Biochemist: A tyrosine stands out at this site on bacterial alanine dehydrogenase, a largely helical patch that also carries methionines and charged residues. Our starting point is a helical minibinder.

Target: MVKNKVNSVAYETVELDDRSLPLLSPMSEVAGRMATQIGAQFLQKINGGMGVLLSGVPGVERSNVTIIGGGMAGTNAAKIAIGLGAKVTILDLNLHRLRELDDIFGNDVTTLMSNDFNIEESVKNSDLVIGAVLIPGAKAPKLVKEHMVKQMKPGSVLVDIAIDQGGIFETSDRVTTHDNPTYEKYGLFITP

Starting binder: SAFRRFFKFPRRLAFALVARAKNKREAKRLLKTFYKNFKRYAKKAIRKMRKKAKSKDEKKELKEFEKFFKEFERFFKKLLRLIEKRS

In silico complex, binder last:
Amino acid sequence: MVKNKVNSVAYETVELDDRSLPLLSPMSEVAGRMATQIGAQFLQKINGGMGVLLSGVPGVERSNVTIIGGGMAGTNAAKIAIGLGAKVTILDLNLHRLRELDDIFGNDVTTLMSNDFNIEESVKNSDLVIGAVLIPGAKAPKLVKEHMVKQMKPGSVLVDIAIDQGGIFETSDRVTTHDNPTYEKYGLFITP
Amino acid sequence: SAFRRFFKFPRRLAFALVARAKNKREAKRLLKTFYKNFKRYAKKAIRKMRKKAKSKDEKKELKEFEKFFKEFERFFKKLLRLIEKRS
């Protein structure tokens, strides 16, 4: 009970608009936009990815991008992913926020409630997953389980904006050093 | 501070690009693209902060963000110079 209450409060804090925390919002905007840009770079074969473009090419479907967290960082990650031509899904716990995102993006984004089933379905089918849960002074819950990541195609990319605070990916805590040297240090993971 | 923590993120991404690059020419290309995007976004963020910063405390925080941005620019230039020296 108490732990769930603490997590709920922390999650809502990350979703505050920029008028409440005026200097955090522009920082979150930059973080979100850079996360998608770097994720797209690491999807390229030359960088270890599977060799896809977010927009696709003739005969190849557009990439699927999952963004976990619909706050300012997640919204801006989505703007870049849409601009690069990806199919975008945003997951969030707050239904009011999901409605706002639907109004903002319309058919350009799929919005889903953030629960274990929706996270697993979205993650396993995505080429790029962005952790955009930013909780000042607190650790985010591990929303993306290891078994979900194992279902992803080889060469898929995970980017965790808040890895310094533990991040949302269970694999960040259990990654063997031999397989993923950049994940623990940089919040960037390319699936084997 | 939140600003110090924030600038750890672009530094980590810069190192990730270098660690993954196959050679020095590729490292420079990836870093320059990354920096161009970060600089554009950061400058836009600074303009928004200037419009919103009303109180003395908010203006002080803006100056700290600008200070860390300049420190990041120096870090980035130093990183590029180190890559140039590697034959």

What kind of evidence is there?

Structural biologist: Every structure and binding outcome here is predicted, and none is measured. Each mutant is built on the best design so far and compared with it.

Biochemist: Take R12V with E26M. Binder R12 lies against target I163 and Y186 and forms a salt bridge with D164, while binder E26 touches target I46.

Structural biologist: The mutant ranks worse and is dropped. It has no reliable pose, so contacts cannot explain the result.

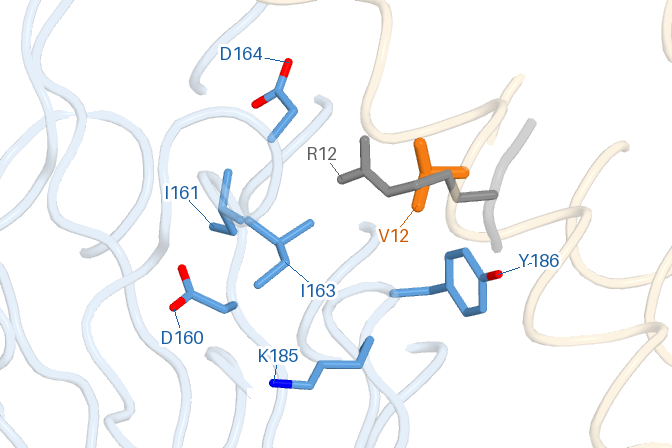
R12V near target D164 and Y186, with the old side chain gray, the new one orange and target residues blue. In every panel, a dashed line is a polar contact in that particular model; the discussion ignores those that don't recur across predictions.

Biochemist: What about P10L? That proline in the binder's first helix has no steady target contact.

Structural biologist: It ranks far better and is kept. L10 reaches target M34, and binder R12 gains a hydrogen bond to the target's K185 backbone. Leucine probably adds hydrophobic contact while suiting the helix better than proline.

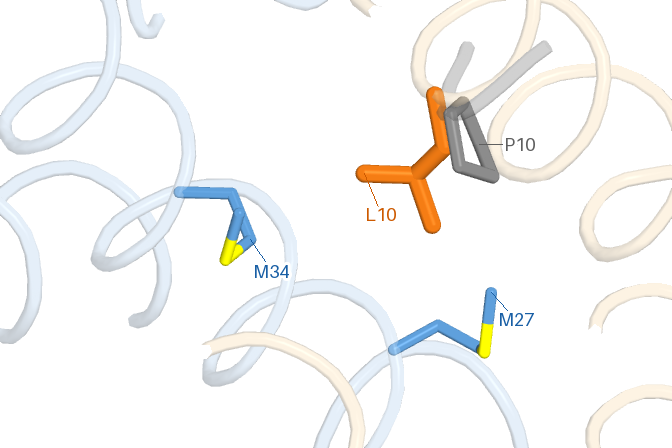
P10L with target M27 and M34.

Biochemist: And K22R, in a binder loop that only grazes target K45?

Structural biologist: The predicted effect is neutral, so K22 stays. Arginine offers the same charge and the same marginal contact.

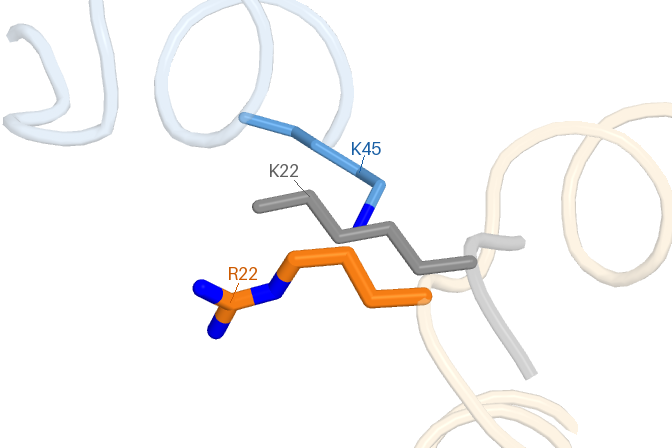
K22R with target K45.

Biochemist: Consider R12L. The arginine now engages target D164, Y186 and the K185 backbone.

Structural biologist: This mutant is predicted to bind more weakly and is set aside. Leucine touches K185 and Y186 but can form neither the salt bridge nor the hydrogen bond, which is the likely cost.

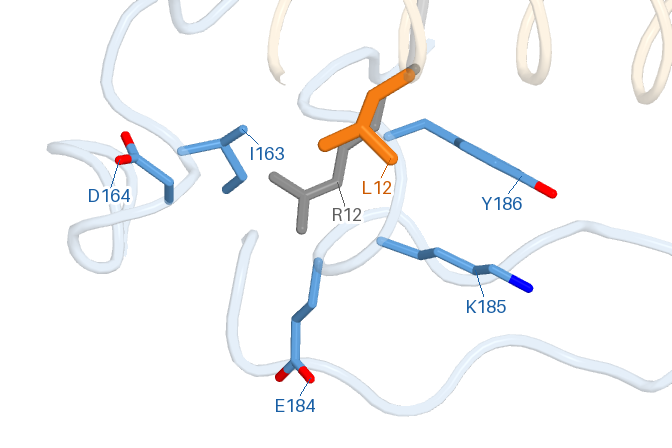
R12L with target D164, K185 and Y186.

Biochemist: E61R reverses a charge in the third helix. The glutamate touches target P22 and L23 and hydrogen-bonds to the L23 backbone.

Structural biologist: It is predicted to be harmless but brings no gain, so E61 stays. Arginine still rests on L23, and the lost hydrogen bond seems dispensable.

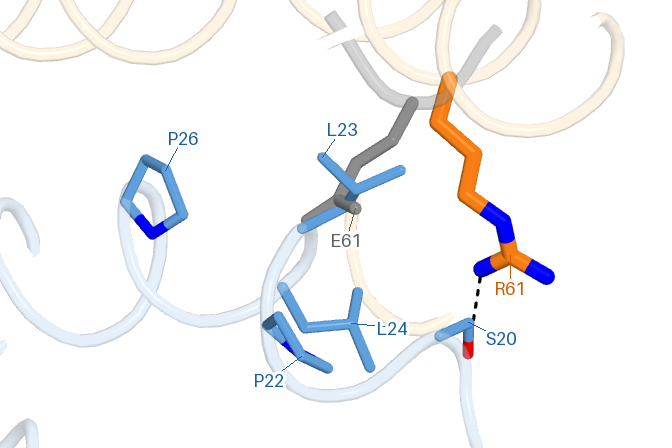
E61R with target P22 and L23.

Biochemist: How does R12V fare alone, replacing the arginine that meets target D164, K185 and Y186?

Structural biologist: It underperforms in silico and is discarded. Valine keeps only Y186, again suggesting that the polar contacts matter.

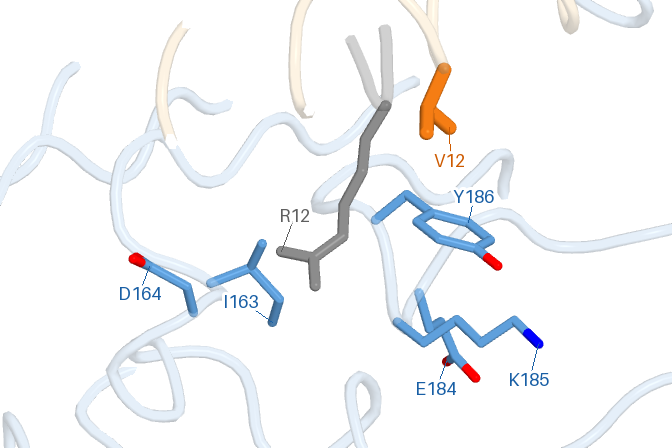
R12V with target D164, K185 and Y186.

Biochemist: Suppose R12V comes with F9Y. Binder F9 sits among target A31, A35, V159, D160 and I161.

Structural biologist: The pair ranks far worse and is dropped. V12 touches only Y186, and Y9 only I161. The decline exceeds that for R12V alone, so the tyrosine probably adds harm, its hydroxyl fitting poorly in this mostly nonpolar pocket.

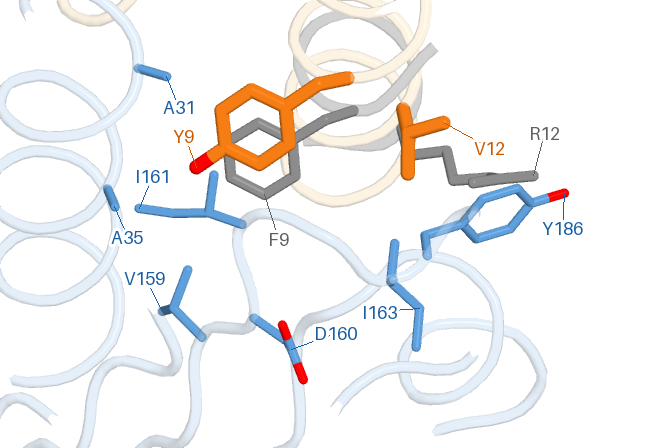
F9Y and R12V with target A31, A35, V159, I161 and Y186.

Biochemist: Now F6A with Y41E. Binder F6 contacts target L24, M27, S28, A31, L134 and I161. Y41, in the second helix, spans target V30, R33, M34 and I80 and hydrogen-bonds to Q37.

Structural biologist: The predicted effect is negative, and both aromatics stay. A6 retains only M27, and E41 only R33, through a new salt bridge. That bridge apparently cannot make up for the lost packing, though neither change can be blamed separately.

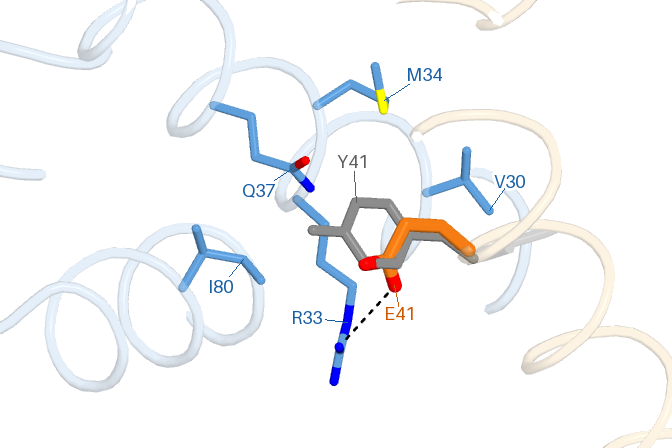
Y41E with target V30, R33, M34, Q37 and I80.

Biochemist: What of F3Q, near the binder's N-terminus? The phenylalanine touches target L23 and M27.

Structural biologist: This mutant is predicted to bind more tightly and becomes the best design so far. Q3 keeps M27 but loses L23, and binder A45 regains target P26. The contacts give no clear reason for the gain.

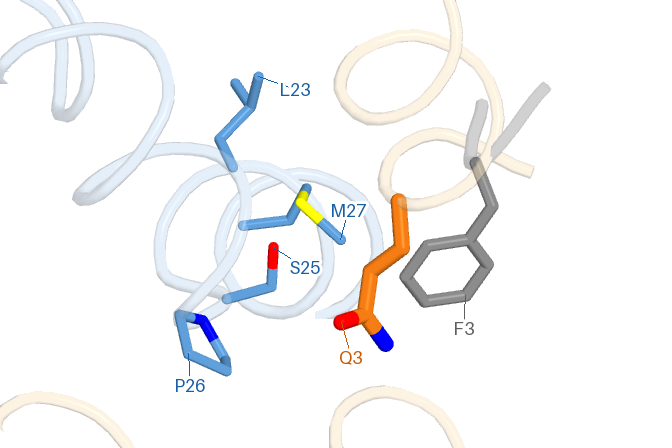
F3Q with target L23, P26 and M27.

Biochemist: Next come A2I and L30H. Binder A2 has no steady contact, and L30 just brushes target Q41 and K45.

Structural biologist: The ranking is about the same, so neither is kept. I2 skims target D18, S25 and L134, and H30 skims Q41 and N47; both positions look peripheral. Binder R12 loses its salt bridge here, so that bond alone may not explain the arginine's value.

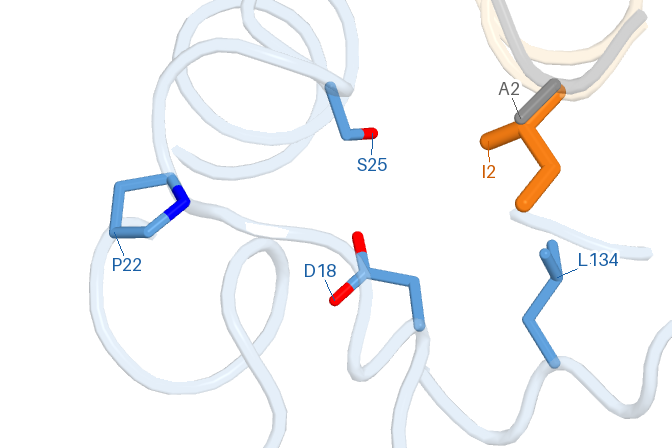
A2I with target D18, S25 and L134.

Biochemist: And F34K with K48R? Binder F34 covers target M34 and I38, while K48 pairs with target E29.

Structural biologist: The mutant is predicted to bind far more weakly and is dropped. The pose shifts, K34 touches target Q41 instead, and R48 has no steady contact. A charge plausibly disrupts the hydrophobic patch, but the changes are not separated.

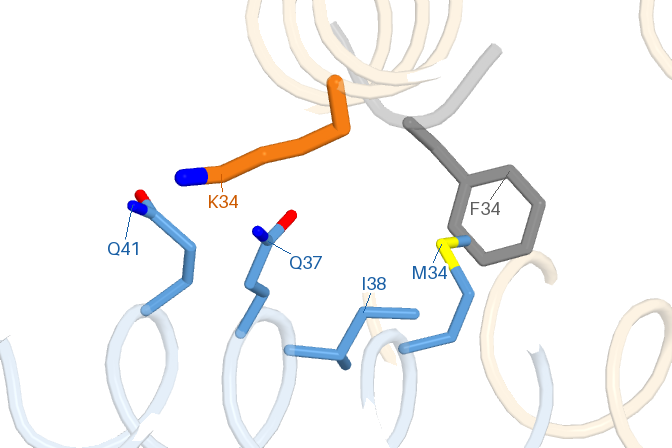
F34K with target M34, Q37, I38 and Q41.

Biochemist: Combine F6A, F34Q, Y41E and K48R. The binder's aromatics cover the target around M27, M34 and V30, and its lysine pairs with E29.

Structural biologist: The combination ranks worse and is not kept. A6 holds only M27 and Q34 only M34. E41 touches V30 and pairs with R33, while R48 preserves the E29 bridge. Reduced aromatic packing is the likely common thread.

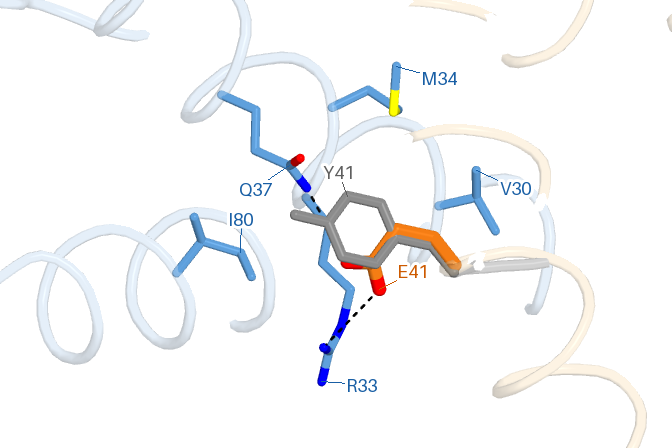
Y41E with target V30, R33, M34, Q37 and I80.

Biochemist: What does R12I do, given the arginine's contacts with target D164, K185 and Y186?

Structural biologist: It is predicted to be very harmful, so R12 stays. Isoleucine retains only Y186. Like valine and leucine, it lacks the long reach and polar tip this spot appears to favor.

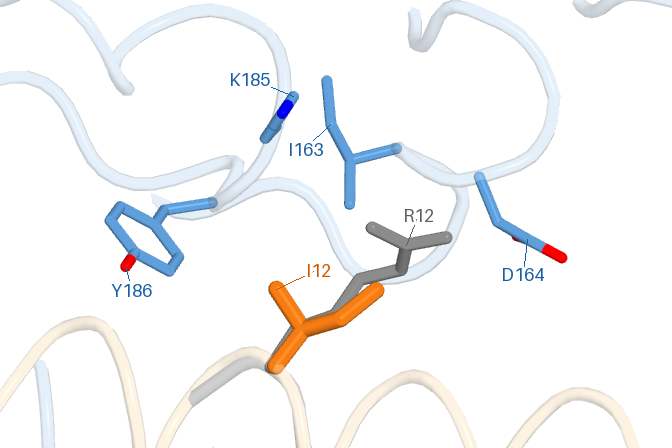
R12I with target D164, K185 and Y186.

Biochemist: Take K8R with F72M. Binder K8 hardly reaches target D164, and F72 has no steady target contact.

Structural biologist: The mutant outperforms the best design so far in silico, and both changes carry forward. R8 forms a salt bridge with D164, while M72 stays off the interface. The bridge is a plausible reason, although an effect of M72 within the binder cannot be excluded.

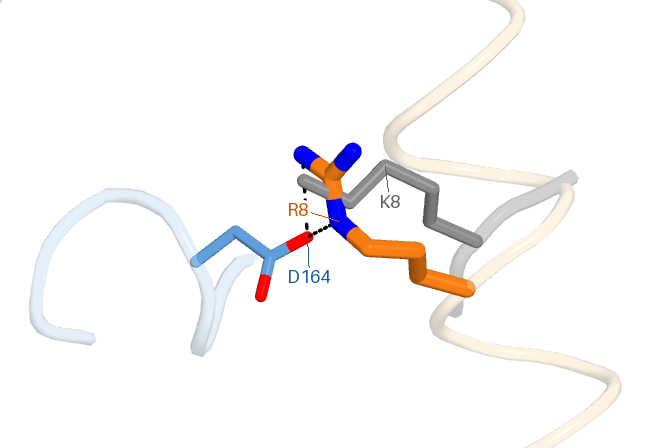
K8R with target D164.

Biochemist: How about A2E, F15R, R20N and K48R? Binder A2 has no steady contact, F15 leans on target Y186, and K48 pairs with E29. R20 touches target F42 and makes a backbone hydrogen bond to K45.

Structural biologist: Together they are predicted to be helpful, and all are kept. Each position retains its partners, with E2 still free. Elsewhere, binder F6 regains target I161 and F65 gains V30. The fit may be subtly improved, but no single change can take the credit.

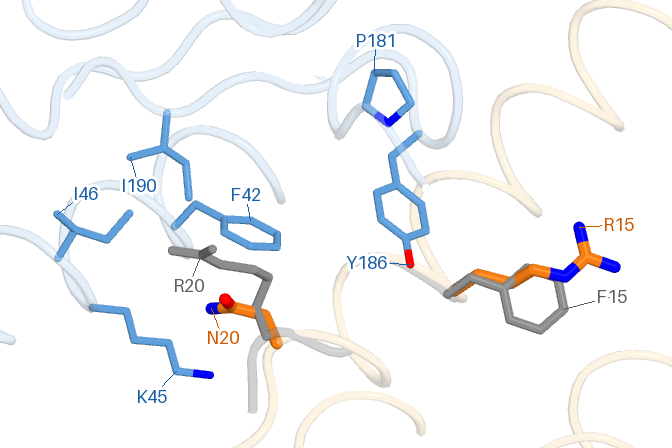
R20N and F15R with target F42, K45 and Y186.

Biochemist: Which design is best overall?

Structural biologist: That last mutant, which ranks far better than the start and has a confidently predicted interface. It carries A2E, F3Q, K8R, P10L, F15R, R20N, K48R and F72M.

Final binder: SEQRRFFRFLRRLARALVANAKNKREAKRLLKTFYKNFKRYAKKAIRRMRKKAKSKDEKKELKEFEKFFKEMERFFKKLLRLIEKRS

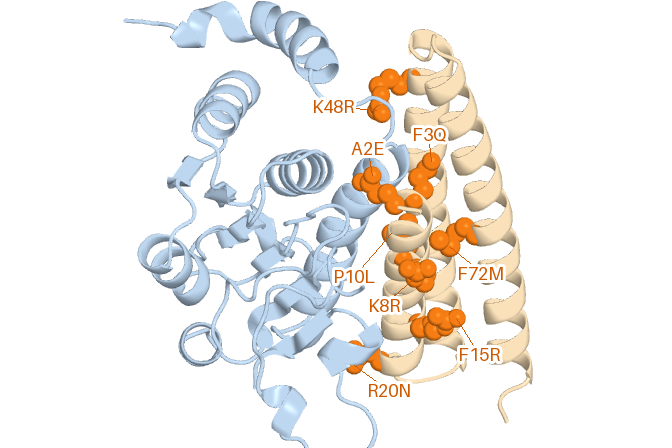
The final complex, with the target pale blue, the binder pale orange and side chains that differ from the start as orange spheres.

Biochemist: So what does this target want from a binder?

Structural biologist: The predictions favor a hydrophobic center with charged partners around it. In the first helix, that means phenylalanine at 9 for the pocket by target A31 and I161, leucine at 10 against M34, and arginine at 12 for D164, Y186 and the nearby backbone. Aromatics at binder 6, 34 and 41 cover the target helix from M27 to I38, though their support comes from combined changes. Arginine at 8 and a positive residue at 48 complement target D164 and E29, and glutamine is preferred to phenylalanine at 3.

The predictions disfavor proline at 10, aliphatic residues at 12 and probably tyrosine at 9. They also argue against trading the central aromatics for small or polar side chains, even when a salt bridge results.